Tuning a nanobody against a halobacterial output domain protein

The target is a halobacterial output domain-containing protein from the Natrialbaceae, a family of salt-loving archaea. The site spans strands, helices and loops, mixing many acidic side chains with nonpolar patches. The binder is a nanobody of 123 residues, whose three main binding loops are CDR1, CDR2 and CDR3.

The target sequence, which may be one domain of the full protein: MPASNGDSDDANESSVLERRYDERTTASIAVVESIAAAEGVDPTAIEDEYGATLLDSVDPKALDTLVGDGDGGGTVAVEFVFLDYRVRVDDAGRIRIFDDDR

The starting nanobody: EVQLLESGGGEVQPGGSLRLSCAASGFTFSLRGMSWYRQAPGKQREWVSTISRGGRTHYAESVKGRFTISRDNAKNTLYLQMSSLRAEDTAVYYCATIRPFFDDPFDEDSLYWGQGTLVTVKP

Predicted starting complex, target first:
Amino acid sequence: MPASNGDSDDANESSVLERRYDERTTASIAVVESIAAAEGVDPTAIEDEYGATLLDSVDPKALDTLVGDGDGGGTVAVEFVFLDYRVRVDDAGRIRIFDDDR
Amino acid sequence: EVQLLESGGGEVQPGGSLRLSCAASGFTFSLRGMSWYRQAPGKQREWVSTISRGGRTHYAESVKGRFTISRDNAKNTLYLQMSSLRAEDTAVYYCATIRPFFDDPFDEDSLYWGQGTLVTVKP
Repeated sequence: MPASNGDSDDANESSVLERRYDERTTASIAVVESIAAAEGVDPTAIEDEYGATLLDSVDPKALDTLVGDGDGGGTVAVEFVFLDYRVRVDDAGRIRIFDDDR
Repeated sequence: EVQLLESGGGEVQPGGSLRLSCAASGFTFSLRGMSWYRQAPGKQREWVSTISRGGRTHYAESVKGRFTISRDNAKNTLYLQMSSLRAEDTAVYYCATIRPFFDDPFDEDSLYWGQGTLVTVKP
């Protein structure tokens, strides 16, 4: 399965990682897991070693409420920065993580 | 295409030292965490050490104080300096990093793996 469809030329020129979320794993949990995976660490290390929580960047409950279980039409998206990653979550069940050289 | 190529394995006496290398290509090395795993004969693959993109290091309890992970972003190379080697360190050592598209980060299929390099510590 390809890592990218290659059909978008406006938003996804170099996303680093992509993961799906659904009713089994909420968007907020999946975001933290994805950042931990990008760093190569266990998710508990994000708080324990980095001293960071998702709340520093976005209210996890608000995020989960806005995007739901990921069964939407892709018309709602939330974007924020967490641990120097630009993160985009949409209501169609996608979490995309971008490396910006900020 | 992502490629990870380990080297530096070999045979060593107990108490000896080896330095493993992993040459990486096909992704932006400096922006990814990198890990070492190992698999001893007849056992499941186990995590050894990780270095984050920012240089934070983490070690399995069994290797703390004896192994040092490092990276050289200019050379796209991951290292594992192993010292005070013991017979139980005998294994094939693999470097690994997360795939760009994954469902479960804890699944081995979510990682890219190298081919491995064999380290043998004589009894």

All structures and binding effects here are predicted by computer rather than measured in a lab. Residues are numbered sequentially along each chain, with no antibody numbering scheme. Each design makes one mutation in the current lead, the best nanobody up to that point.

The first design is F102→I, in CDR3. The phenylalanine lies against the target's L17, R19, S34 and A37, and its backbone hydrogen-bonds to that of target E18. Predicted affinity rises, and this design becomes the current lead. Isoleucine keeps the backbone bond and the contacts with L17 and R19, but gives up S34 and A37. Nearby, the binder's P105 now meets target R19 and its F106 meets target E33, while its I98 loses touch with L17. A smaller nonpolar side chain may let the loop settle better as a whole.

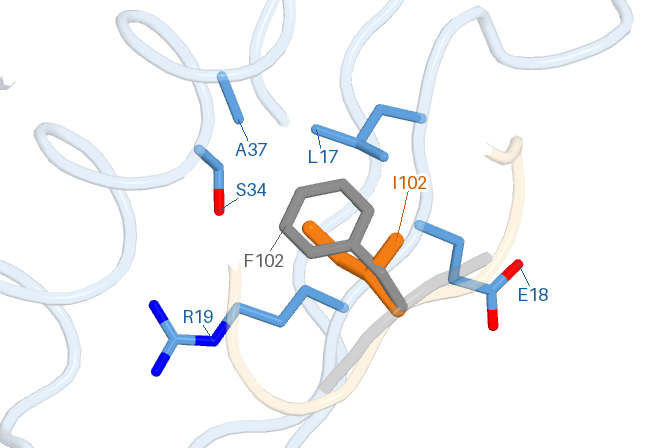
F102→I, with the old side chain in gray, the new one in orange and the target's L17, E18, R19, S34 and A37 in blue. Throughout, dashed lines are the polar contacts of just the one model drawn; the text goes by what most predictions agree on, which may be fewer bonds.

In CDR1, R32→Y replaces an arginine that only grazes the target's V16. The design comes out far behind in the prediction and is set aside. The modelled complex has no reliable arrangement, so there are no contacts to explain the result, and it says little about how tyrosine itself fits here.

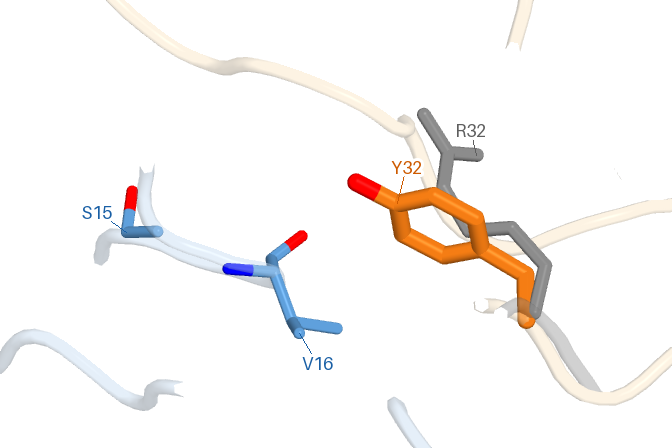
R32→Y laid onto the earlier design's pose, beside the target's S15 and V16.

R99→K swaps one positive side chain for another in CDR3, where the arginine makes only marginal contact with target L17. The mutation is predicted to strengthen binding and joins the current lead. Lysine has just as little to do with L17, so the contacts leave the gain unexplained.

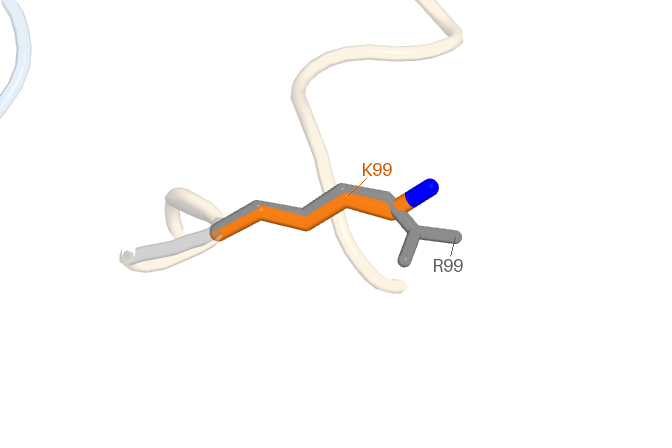
R99→K, with no target residue close enough to be drawn.

G33→A adds a methyl group to a CDR1 glycine whose backbone hydrogen-bonds to the backbone of target A38. This is predicted to stabilize the complex, and the alanine is carried forward. The backbone bond gives way to a contact with target E39. The methyl probably fills a small gap, and alanine may also make the loop less floppy.

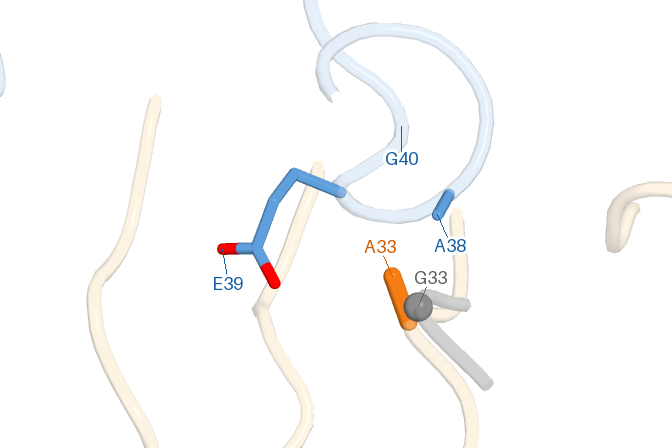
G33→A next to the target's A38, E39 and G40.

I102→D puts an acidic side chain where the binder's isoleucine rests on target L17 and R19 and pairs with the backbone of E18. Predicted affinity falls, so isoleucine stays. Aspartate still touches R19 but loses both L17 and the backbone bond. The binder's P105 and F106 lose their contacts too, although its R53, I98 and K99 gain some. A charged group is likely a poor partner for the nonpolar L17, even with an arginine nearby.

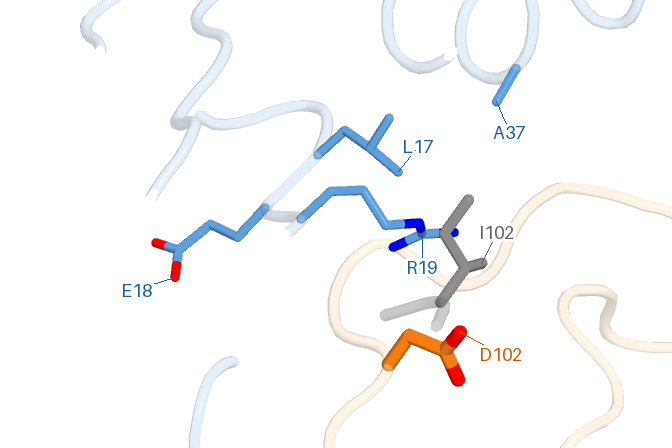
I102→D among the target's L17, E18, R19 and A37.

I102→R brings the opposite charge to the same spot on the target's L17, E18 and R19. This design comes out behind the current lead in the prediction and is dropped. Again the L17 contact and the E18 backbone bond disappear, and the new arginine sits close to the like charge of target R19. The backbones of binder K99 and P100 pick up hydrogen bonds to R19, while P105 leaves it and F106 leaves target P43. Since both charges fare poorly, the shared loss of nonpolar contact and backbone pairing is a plausible cause.

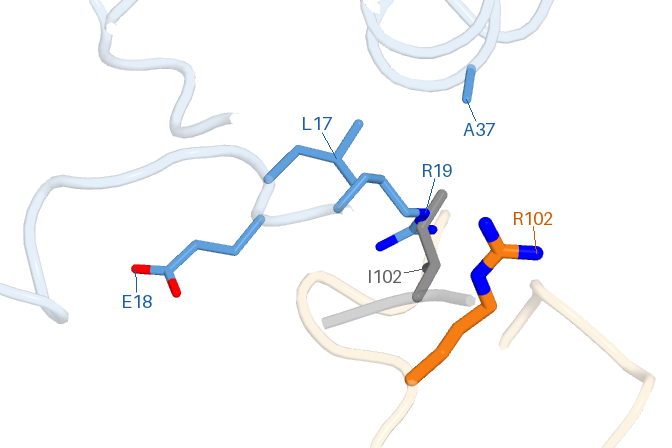
I102→R with the target's L17, E18, R19 and A37.

A33→N places a larger, polar side chain where the binder's alanine touches target E39. It is predicted to destabilize the complex severely, and alanine remains. The new contacts look attractive: asparagine hydrogen-bonds to the target backbone at A37 and A38 and lies against E39 and G40, while binder R53 gains a hydrogen bond to target Y85. They do not account for the loss. Perhaps the space is too tight, or burying the amide costs more than its hydrogen bonds repay.

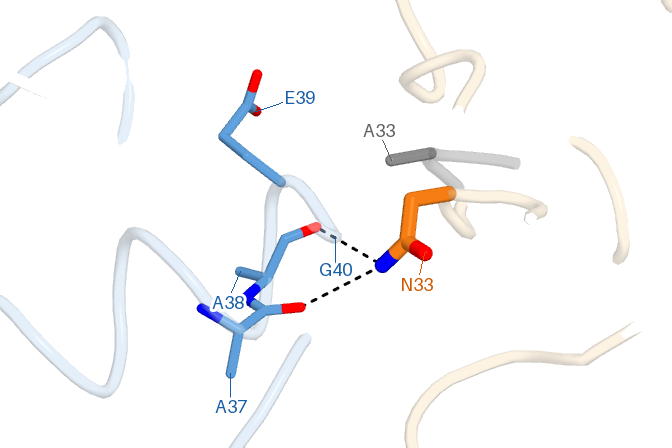
A33→N alongside the target's A37, A38, E39 and G40.

I102→W sets a large aromatic side chain in place of the isoleucine that covers target L17 and R19. The change is predicted to weaken binding and is not kept. Tryptophan preserves those contacts and the E18 backbone bond, and reaches target S34 and A37 as phenylalanine did. Elsewhere, a salt bridge between binder R53 and target D99 is lost. Both aromatic residues touch more of the target than isoleucine yet trail it, which suggests that a compact fit matters more here than reach.

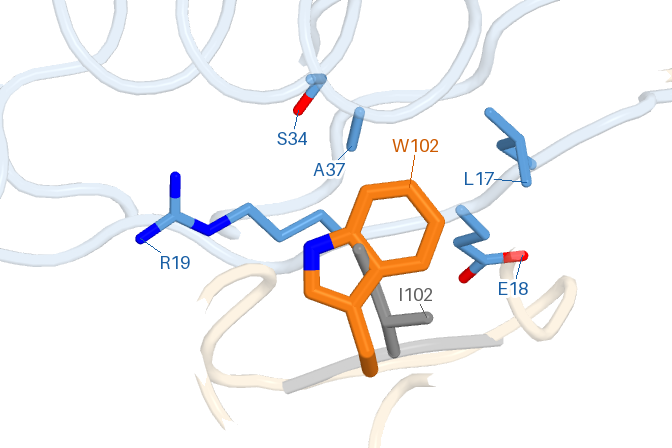
I102→W with the target's L17, E18, R19, S34 and A37.

F101→Y adds a hydroxyl to the CDR3 ring that leans on target E18. Predicted affinity is about the same, and the current lead keeps its phenylalanine. Tyrosine leans on E18 too, and its hydroxyl seems to find nothing useful to do.

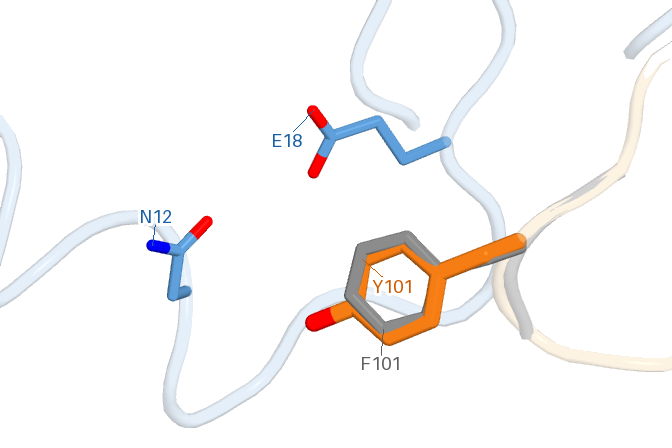
F101→Y near the target's N12 and E18.

In CDR2, R53→Y replaces an arginine that hydrogen-bonds to the backbone of target D84, lies against Y85 and forms a salt bridge with D99. Predicted affinity falls, and arginine is retained. Tyrosine keeps only the contact with Y85. A neutral ring cannot form the salt bridge, which probably matters on such an acidic patch.

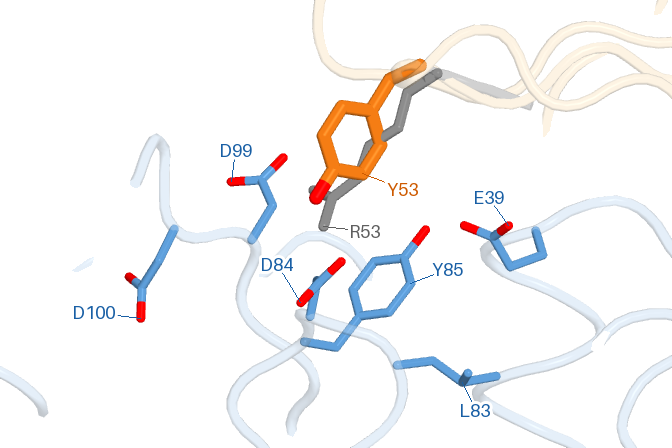
R53→Y facing the target's D84, Y85, D99 and neighboring residues.

I98→R changes a CDR3 isoleucine that sits against target A37. The design lands far behind in the prediction and is discarded. Arginine still touches A37, and binder R53 gains a hydrogen bond to target Y85, but the new charge finds no salt bridge across the interface. The likely cost is pulling a charged group out of water into nonpolar surroundings.

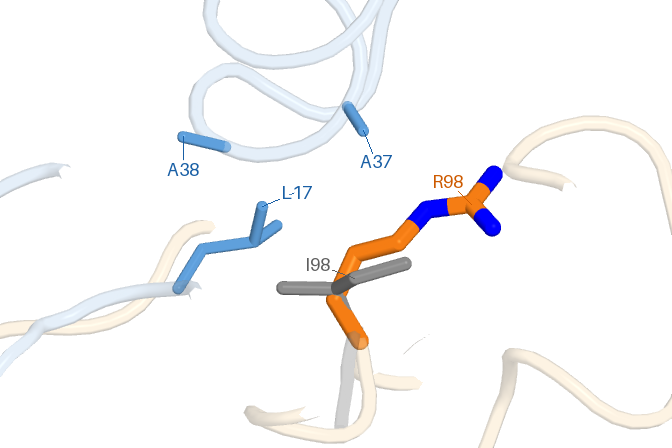
I98→R beside the target's L17, A37 and A38.

R32→Y is now made in a lead carrying K99 and A33, where the arginine still just brushes target V16. This time the design comes out ahead in the prediction and becomes the current lead. Tyrosine rests against V16 and hydrogen-bonds to its backbone, a sensible use of a side chain that is both aromatic and polar. The two R32→Y designs differ only by R99→K and G33→A. Either or both may help the tyrosine find its place, though the uncertain earlier structure limits the comparison.

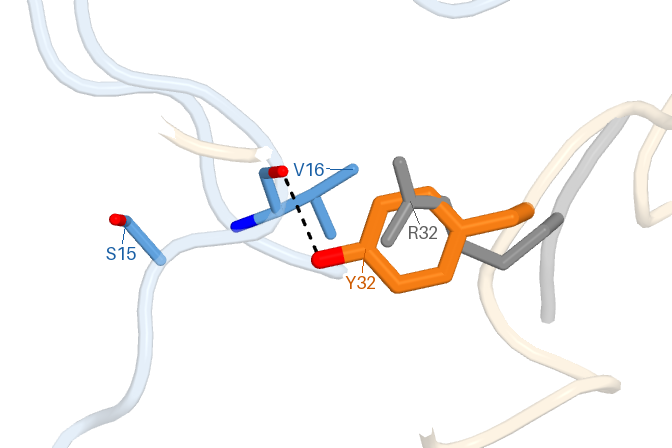
R32→Y beside the target's S15 and V16.

L31→R alters the neighboring CDR1 leucine, which touches target D99. Predicted binding is essentially unchanged, so leucine stays. Arginine forms a salt bridge with D99, hydrogen-bonds to the side chain and backbone of target S14, and contacts V16, while binder R53 stops packing against D99. The new polar bonds may only repay the cost of displacing water, or the two arginines may compete for one aspartate.

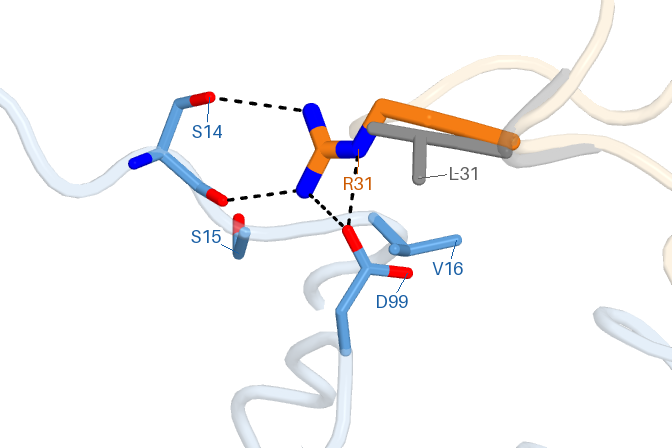
L31→R with the target's S14, S15, V16 and D99.

H58→K replaces a CDR2 histidine that nestles against target V41, E49 and Y50 and hydrogen-bonds to E49 and Y50. Predicted affinity falls sharply, and the current lead is unchanged. Lysine still touches V41 and E49 and makes a salt bridge with the latter, but it loses Y50 entirely. The ring's shape and hydrogen bonds appear to be worth more than a charge pair on a flexible chain.

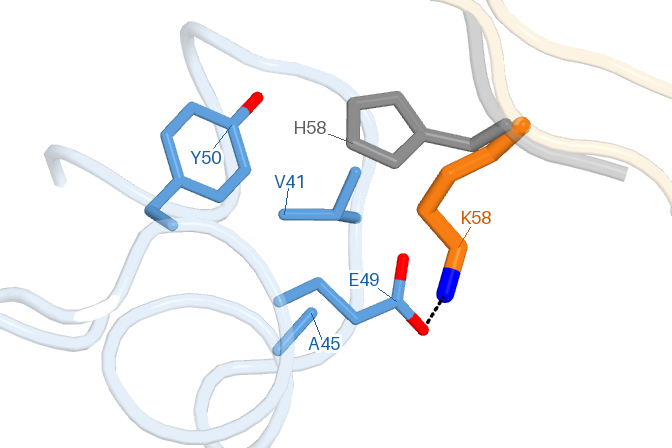
H58→K among the target's V41, A45, E49 and Y50.

R53→Y is tried in the lead that includes Y32. Here the arginine hydrogen-bonds to target Y85 and the D84 backbone, lies against Y85 and D99, and pairs with the charge of D99. The mutation is again predicted to weaken binding and is left out. Tyrosine keeps the D84 bond this time, along with its contact on Y85. Both tyrosine designs lose D99, which points to the salt bridge as an important missing piece.

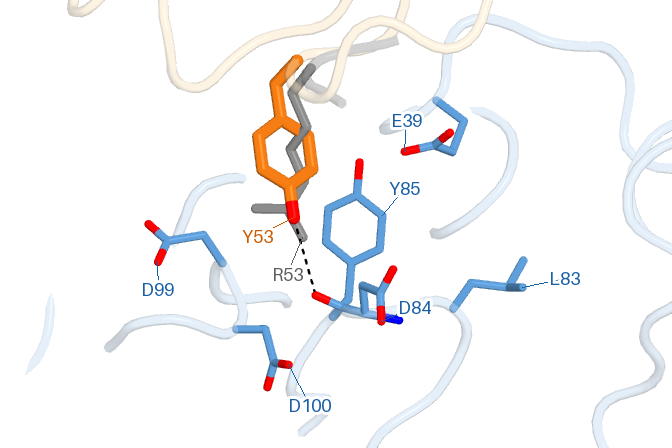
R53→Y with target residues including D84, Y85 and D99.

F101→Y is also repeated in this lead, where the phenylalanine still rests on target E18. The prediction puts the two designs about level, and phenylalanine is kept. Tyrosine makes the same contact, so the ring they share seems to do the work.

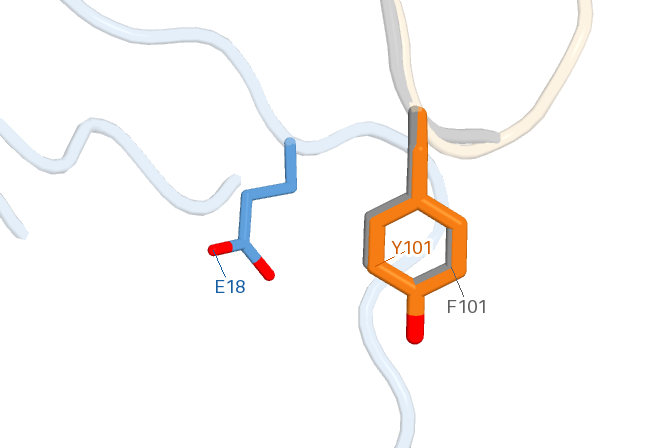
F101→Y next to the target's E18.

R53→I puts a branched, nonpolar residue in place of the arginine that engages target D84, Y85 and D99. It is predicted to destabilize the complex greatly and is not adopted. Isoleucine scarcely reaches Y85, the polar bonds are gone, and binder H58 no longer packs against target E49. Tyrosine could at least lie on Y85, which may explain its smaller penalty.

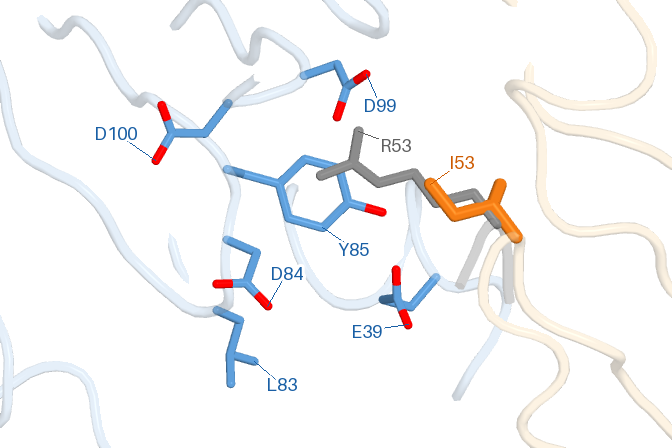
R53→I facing the target's D84, Y85, D99 and neighboring residues.

The best design in the series combines R32→Y, G33→A, R99→K and F102→I. It comes out far ahead of the starting nanobody in the prediction, and its interface is modelled with confidence.

Its sequence: EVQLLESGGGEVQPGGSLRLSCAASGFTFSLYAMSWYRQAPGKQREWVSTISRGGRTHYAESVKGRFTISRDNAKNTLYLQMSSLRAEDTAVYYCATIKPFIDDPFDEDSLYWGQGTLVTVKP

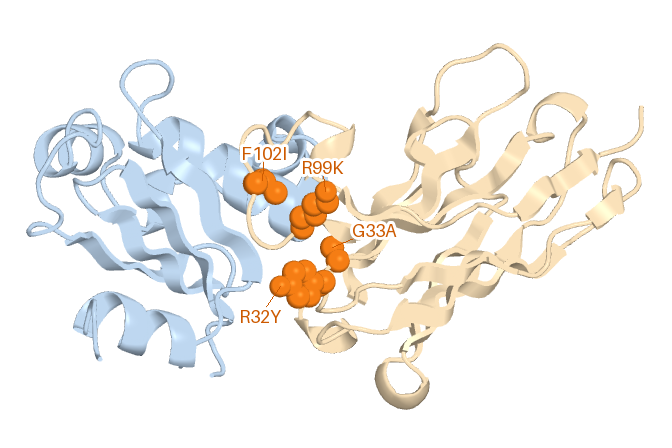
The whole final complex, with the target in pale blue, the binder in pale orange and the side chains changed by R32→Y, G33→A, R99→K and F102→I as orange spheres.

The predictions favor a binder whose CDR3 runs along the target strand from L17 to R19. The binder's P100 and I102 pair with the backbone of E18, its D103 and P105 engage R19, and its F106 covers target E33 and P43. Binder position 102 does best with a compact nonpolar side chain, and 98 prefers isoleucine to arginine against target A37. Position 101 accepts phenylalanine or tyrosine, and 99 favors lysine over arginine for no visible reason.

In CDR1, the predictions favor a small alanine at 33 against target E39 and, with A33 and K99 in place, tyrosine at 32 against target V16. Position 31 takes leucine or arginine. In CDR2, they favor arginine at 53 to reach the target's D84, Y85 and D99, and histidine at 58 to fit against its V41, E49 and Y50. The changes to avoid are charge or aromatic bulk at 102, arginine at 98, asparagine at 33, and giving up R53 or H58. Acidic as this target is, none of the added positive charges improves predicted binding, even when it forms a salt bridge.